The target is nitrogen regulatory protein P-II 1, with this sequence: MKLITAVIQPTRLDEVSAALAEAGFTGLTITEVKGHGAQAGRTEYYRGTAYTVEFRTKIRIELLVGDGRLDDALAVITRAAKTGEIGDGKVWVTDVVETIRVRTGETGESAI

The minibinder starts as: GVEEYEELAKYKFSQLMSGDYVYKRGEPDGDNYYFIFWDRREKREVILVLNKKGNVVRLLRPIRQ

Backbone model:
């Protein structure tokens, strides 16, 4: 079992979620987050005055997948989230020791 | 327009920033609305940027000096 975590541009959420659903991945959790990443401290000019970008709004999505579906899910997410611009975000993967479906008590891959 | 989002901007700003701020004005620029707040303690403007759907895009803080 793996947990995929992706931080993406908010404008890409609809396309990412639709692409994941089409590929058979349906259990997303979605959180609005404040991004202070590589673009932190970027100068922006507004009416002749220089400003630092303190943060940008991003979307964090989380998806549980079986080991055999990991590469497919990563490909779907990265293709759908990409704009080619700085700030497209990051995706990372963590091991999941145990998954339990609350309704049924099913564990492991049966729980997703 | 921008005026319909002023109360929303004030609310969202208060959830993001603590301190002694005074709302000054909102104005459109490109695809976004810029809401200017005055930091009475630091004597500087801070800008909350919303898109035309009212979602926070970014927060701008003046460069020191």
């Amino acid at each position: 079992m793996k947990l995929i975590t992706a931080v993406i541009q908010p404008t890409r959420l609809d396309e990412v979620s639709a692409a994941l659903a089409e590929a058979g991945f349906t259990g997303l959790t979605i959180t609005e987050v404040k991004g202070h990443g590589a673009q932190a401290g970027r100068t922006e000019y507004y009416r002749g005055t220089a400003y630092t970008v303190e943060f940008r709004t991003k979307i964090r999505i989380e998806l549980l997948v079986g080991d055999g579906r990991l590469d497919d899910a990563l490909a779907v997410i990265t293709r759908a989230a990409k704009t080619g611009e700085i700030g497209d975000g990051k995706v990372w993967v963590t091991d999941v020791v145990e998954t339990i479906r609350v309704r049924t008590g099913e564990t492991g891959e049966s729980a997703i | 327009g921008v005026e319909e989002y002023e109360e929303l901007a004030k609310y969202k700003f208060s959830q993001l920033m603590s301190g002694d701020y005074v709302y000054k004005r909102g104005e459109p620029d490109g695809d976004n609305y810029y809401f200017i707040f005055w930091d009475r303690r630091e004597k500087r403007e801070v800008i909350l940027v919303l898109n035309k759907k009212g979602n926070v895009v970014r927060l701008l803080r003046p460069i020191r000096q």

Every structure here is a computer model, and every effect on binding is judged from a predicted interface rather than measured.

Would one expect the binder change E27V to weaken binding? Yes, weaker binding is predicted. Valine replaces a charged glutamate in the first strand with a small hydrophobic group. Neither version is placed reliably on the target, so contacts cannot explain the loss. The starting sequence remains the working design.

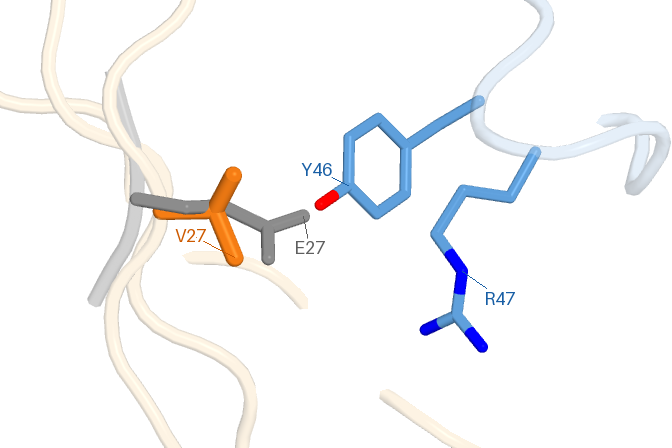
E27V near target Y46 and R47, with the old side chain gray, the new one orange and the target's residues blue. These views use one predicted model apiece and draw its polar contacts as dashes; a bond that most other predictions lack is treated as absent in the text.

What is the verdict on L60F? Detrimental, by prediction. This puts an aromatic ring in the binder's fourth strand, but the docking is uncertain before and after, leaving the cause unknown. The change is dropped.

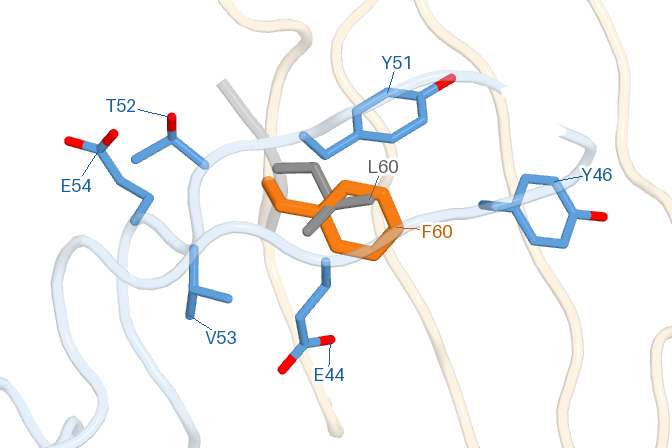
L60F with target E44, Y46, Y51 and V53.

Does E27Q+Y34L+V57A strengthen predicted binding? No, it stays about the same. The candidate removes a charge from the first strand and shrinks side chains in the second and fourth. There is still no dependable interface to interpret, and none of the changes is kept.

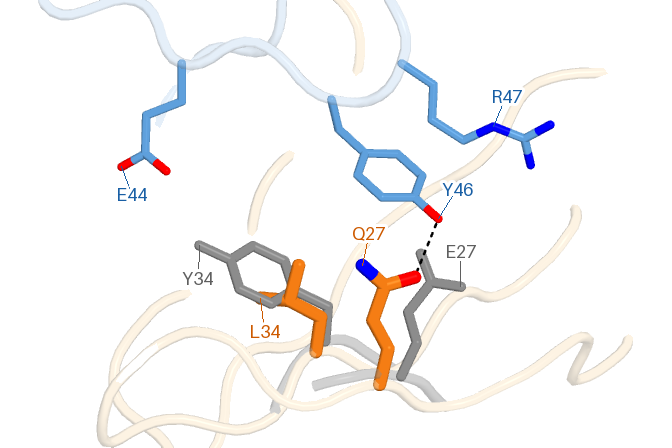
E27Q and Y34L with target E44, Y46 and R47.

How does Y34E+V57R+L60K compare with the working design in predicted affinity? It falls short. Charged residues replace an aromatic and two aliphatic ones, but without a credible complex the loss cannot be traced to any of them. The candidate is set aside.

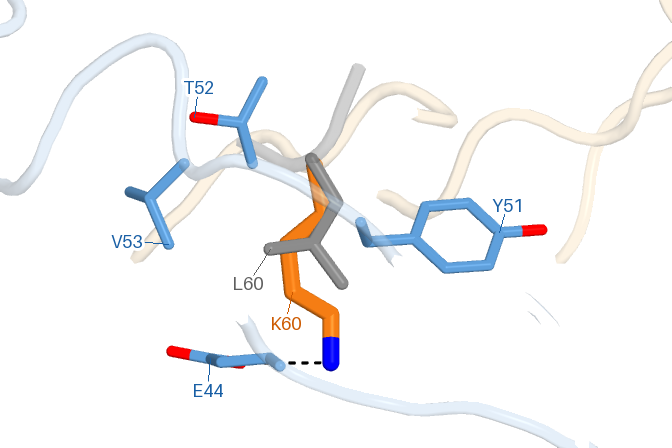
L60K with target E44, Y51, T52 and V53.

Should Y34K be expected to bind less well than the working design? No, better binding is expected, and it becomes the working design. The binder now has a definite placement, with its new second-strand lysine grazing target Y45 and Y46. So light a touch does little to explain the improvement.

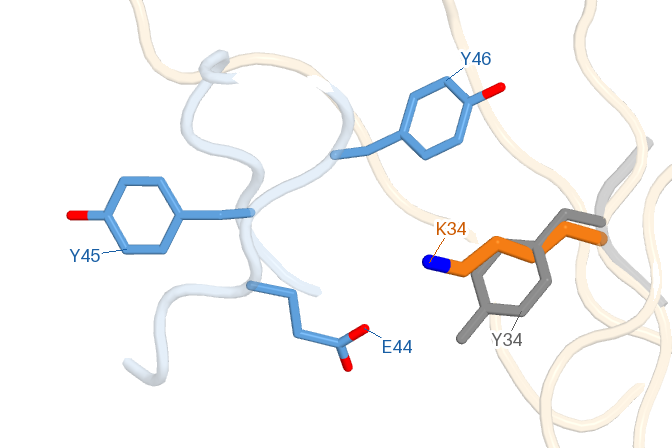
Y34K with target E44, Y45 and Y46.

And the verdict on V57L+P62K? Strongly beneficial in the prediction, so both changes carry forward. Both lie in the binder's fourth strand, which pairs with a target strand. Position 57 keeps its backbone pairing with target T57 and adds a further hydrogen bond to it. At position 62, proline lay against target Y51, whereas lysine reaches T49 as well. Proline lacks a backbone NH and fits poorly in strands, so replacing it may favor this pairing, though neither change is tested alone.

The interface also adjusts elsewhere. Binder K12 gains a salt bridge to target E32, the backbone of binder L16 hydrogen-bonds to target K34, and binder M17 meets target F55. Binder R25 and I36 give up contacts with target Y46, and R25 no longer sits close to the like charge of target R47.

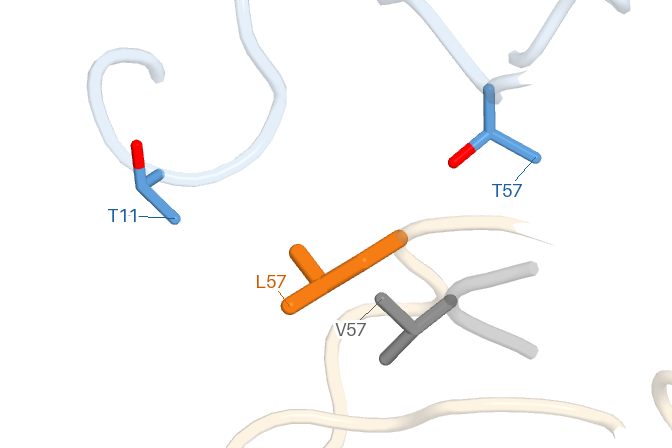
V57L with target T11 and T57.

Does E27G+D29E+V56L improve modelled binding? No, it is predicted to become much weaker, and the changes are discarded. Binder E27 had a hydrogen bond to target Y46 and a salt bridge to R47, neither of which glycine can supply. Binder position 29 still rests against Y46, while loop position 56 trades side-chain contact with target T57 for F55. Binder M17 loses that same F55, and new contacts elsewhere do not compensate. Removing the glutamate is a plausible cause, but the larger leucine may contribute.

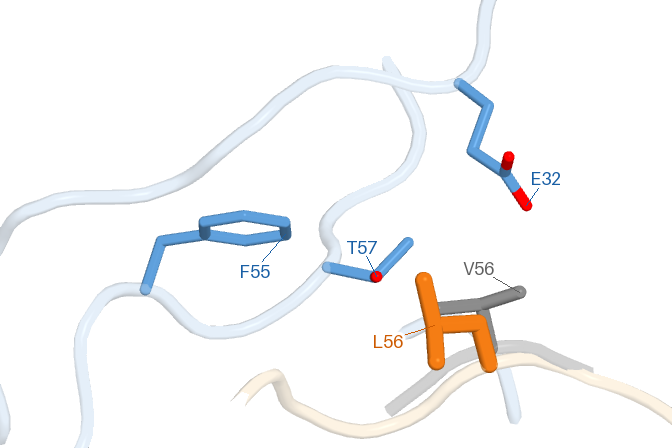
V56L with target E32, F55 and T57.

Where does L57R+L59Y+R61K stand in predicted affinity? Far below the working design, which is retained. All three fourth-strand positions keep their backbone pairing, and tyrosine touches target E54 and F55 as leucine did. However, position 57 loses its additional hydrogen bond to target T57, and K61 touches target E54 without arginine's salt bridge. The bridge from binder K12 to target E32 also disappears. Strand pairing alone seems insufficient, and lysine does not necessarily reproduce an arginine's interactions.

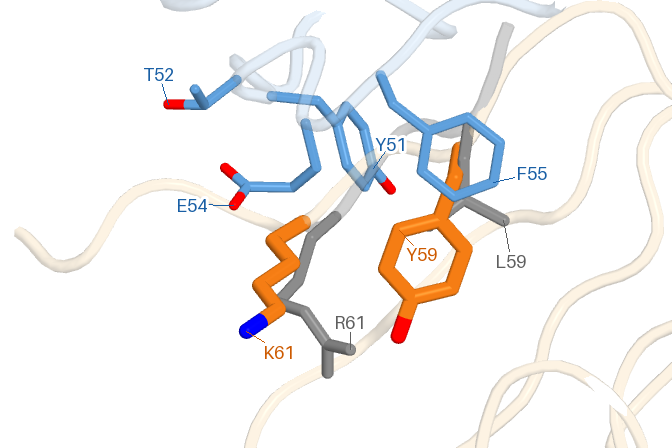
L59Y and R61K with target Y51, T52, E54 and F55.

Is E45K+L60D+I63V predicted to bind less well than the working design? Yes, much weaker binding is predicted, and the candidate is dropped. The binder can no longer be docked with confidence. Previously, its E45 hydrogen-bonded to target Y51, its L60 nestled among target E44, Y51 and V53, and its I63 lay against target A50 and Y51. All three changes therefore disturb the surroundings of one tyrosine. Aspartate at 60 looks especially unsuitable, bringing negative charge to a partly hydrophobic patch beside E44, although its effect is not isolated.

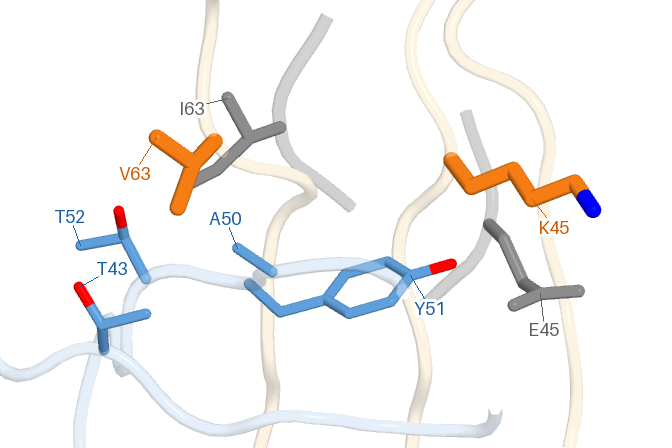
I63V and E45K with target T43, A50, Y51 and T52.

What is the call on V56Y? Strongly detrimental to predicted binding, so valine stays. This binder loop residue touched target T57 and hydrogen-bonded to it through the backbone. Tyrosine only brushes target I86, and the binder settles in a different position, losing the links from its K12 and L16 to target E32 and K34. The likely inference is that the original arrangement has no room for a large ring here.

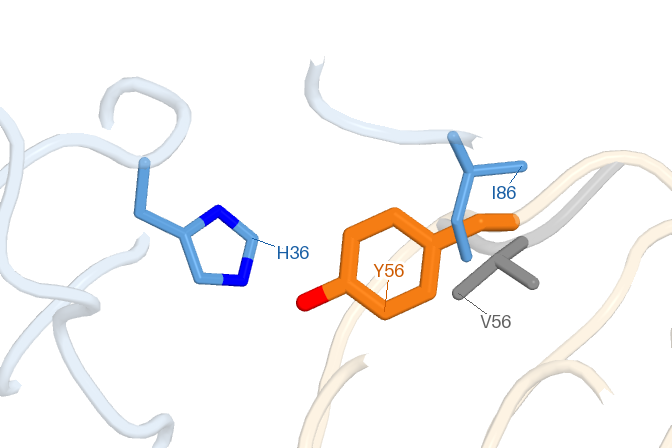
V56Y with target H36 and I86, the old binder overlaid on the new pose.

Is V56T+L59F predicted to strengthen binding? No, binding is computed to be much weaker, and neither change is kept. Threonine, similar in shape to valine but polar, still touches target T57, yet binder positions 56 and 57 each lose a hydrogen bond to it. F59 keeps its backbone pairing and its contact with target F55 but loses side-chain contact with E54. Binder R25 also returns to the vicinity of positively charged target R47. Either change could be responsible, so size alone may not be what matters at 56.

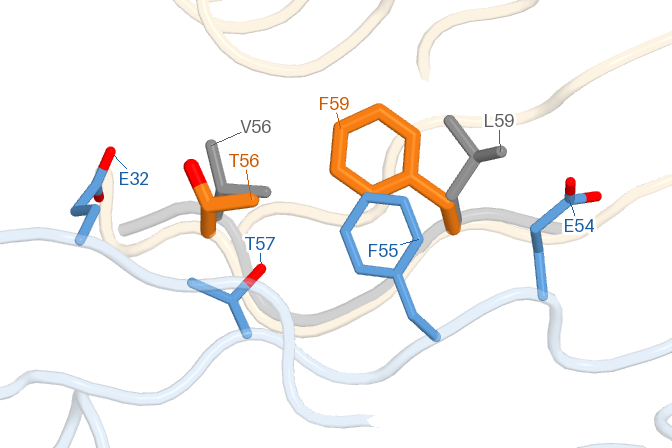
L59F and V56T with target E32, E54, F55 and T57.

How does the predicted affinity of K34Y+N51W+N55R measure up? It surpasses that of the working design, and this candidate takes over. Binder N51, in the third strand, only skimmed target T11, whereas tryptophan rests its broad ring against it. Binder N55, in the following loop, had only glancing contact with target P10 and T11. Arginine there lies along P10 and L13, hydrogen-bonds to the P10 backbone and forms a salt bridge with D14. Its long stem and charged tip suit a helix offering both nonpolar surface and an acid.

Binder position 34 returns to tyrosine and still touches target Y46, so the lysine that helped earlier is dispensable in this setting. Binder L57 and I63 also gain contact with target P10 and T43, respectively. The new hold on the helix probably explains the improvement, but credit cannot be divided among the changes.

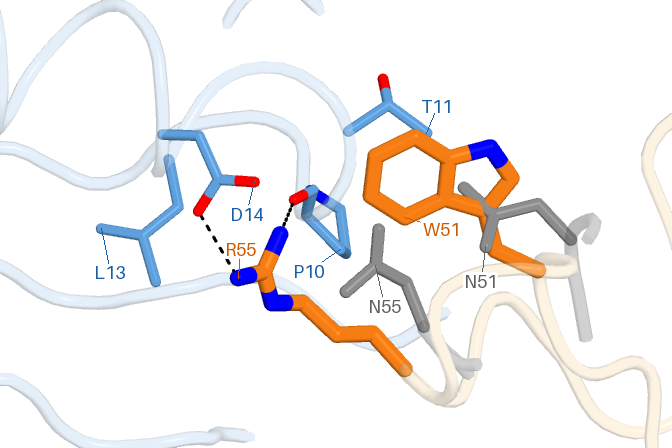
N55R and N51W with target P10, T11, L13 and D14.

Might one expect I47Y+L60T+R61M to bind less well? Yes, far weaker binding is expected, and the working design stands. No trustworthy complex emerges. Binder I47 had rested against target Y46 and Y51, L60 against E44, Y51 and V53, and R61 had formed the salt bridge to target E54. Methionine cannot make that bridge, threonine offers less hydrophobic surface, and tyrosine may crowd the target's rings. Any of these could matter.

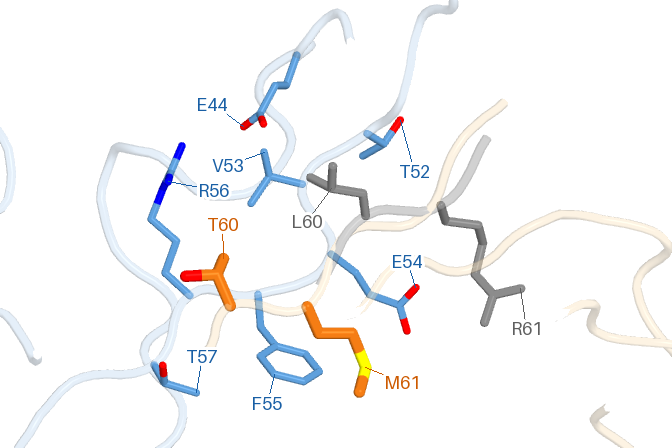
L60T and R61M with target E44, V53 and E54, the variant overlaid on the earlier design's pose.

What verdict does L16N+Y34N receive? Strongly detrimental, according to the prediction, and it is rejected. Binder L16, in the helix, touched target K34 and F55 and hydrogen-bonded to K34 through its backbone. Asparagine retains only F55. At binder position 34, asparagine has no lasting contact in place of tyrosine's with target Y46. The binder repositions, and its K12, M17 and E45 lose contacts too. Short polar side chains may offer too little surface at one or both sites.

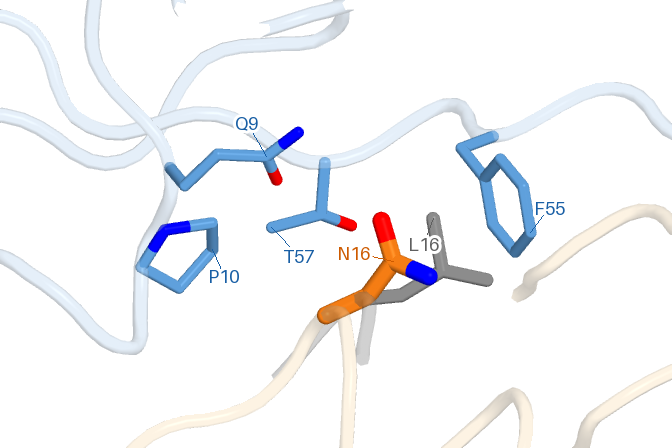
L16N with target Q9, P10, F55 and T57, the old binder overlaid on the new pose.

Does K62F tighten modelled binding? No, it is predicted to weaken it greatly, so lysine remains. Binder K62 lay against target T49 and Y51, and with phenylalanine the binder's whole placement becomes uncertain. Lysine's flexible stem can cover a surface while its charge stays in water, which may suit this site better than a rigid ring. The contacts do not establish that explanation.

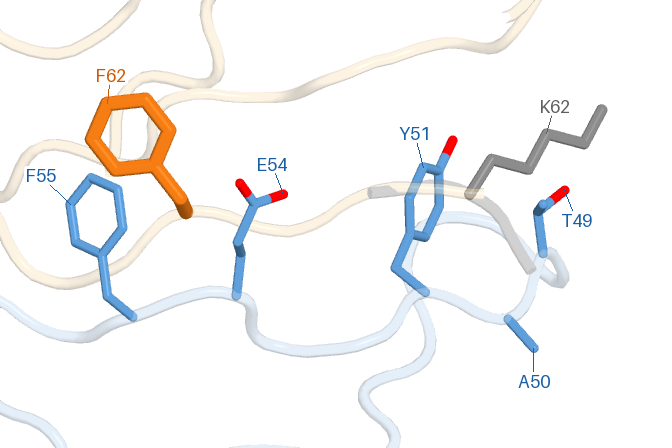
K62F with target T49, A50, Y51, E54 and F55, the variant overlaid on the earlier design's pose.

How does I63K compare in predicted affinity? It closely matches the working design and is not adopted. Just past the fourth strand, lysine preserves isoleucine's backbone pairing with target A50 and its contacts with A50, Y51 and T52. Packing against target T43 becomes a hydrogen bond, and binder K53 gains a salt bridge to target D14. Lysine's stem apparently covers much the same surface, with no clear net benefit.

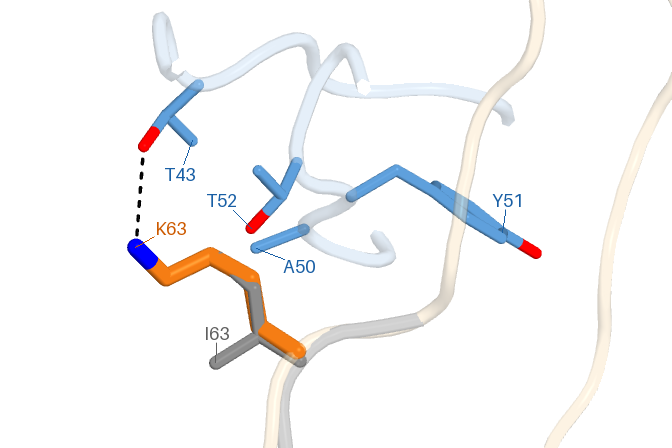
I63K with target T43, A50, Y51 and T52.

Would E45N+I63K be expected to bind less well than the working design? No, comparable binding is expected, and the working design is unchanged. Binder K63 again hydrogen-bonds to target T43 and keeps the neighboring contacts. Binder N45 only grazes target Y51, losing glutamate's hydrogen bond. Since I63K alone is neutral, that bond appears dispensable, at least alongside K63.

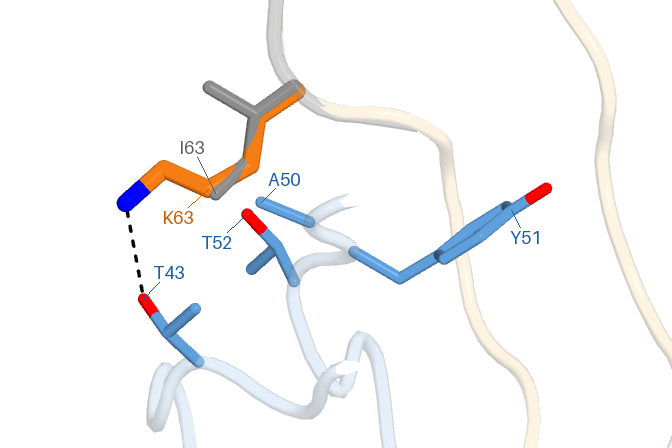
I63K with target T43, A50, Y51 and T52.

The best design overall differs from the start by N51W+N55R+V57L+P62K. It has a confidently modelled interface and far better predicted binding, and its sequence is: GVEEYEELAKYKFSQLMSGDYVYKRGEPDGDNYYFIFWDRREKREVILVLWKKGRVLRLLRKIRQ

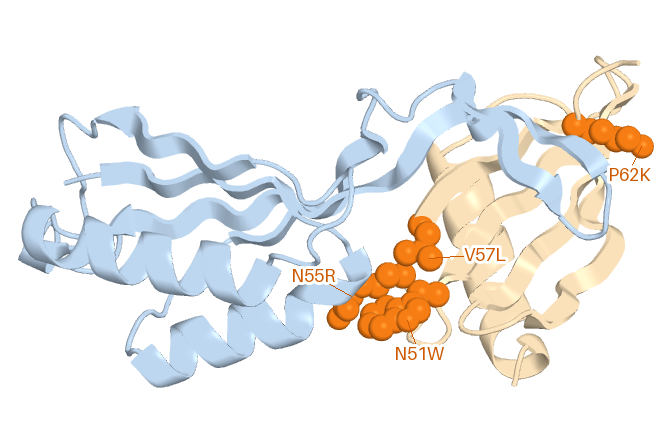
The final complex, with the target pale blue, the binder pale orange and side chains that differ from the start as orange spheres.

The predictions favor a binder whose positions 57, 59, 61 and 63 pair through the backbone with the target stretch from A50 to T57. Along this segment, they favor valine at 56, leucines at 57, 59 and 60, arginine at 61 for target E54, and lysine at 62. Position 63 accepts isoleucine or lysine, and the hydrogen bond from binder E45 seems optional.

Around that strand, the favored design covers target Y46 and Y51 with binder Y34 and I47, and target F55 with binder L16 and M17. It matches charges, with binder K12 facing target E32, binder E27 facing target R47 and binder R58 facing target E44. It also reaches the target's P10–D14 helix with a broad ring at 51 and a long, positive side chain at 55.

The clearest things to avoid are tyrosine at binder position 56 and phenylalanine at 62, each predicted to be very costly alone. On the less direct evidence of combined changes, the predictions also disfavor polar residues at 60, short polar residues at 16 and 34, aromatic rings at 59, and giving up the salt bridges at 27 and 61.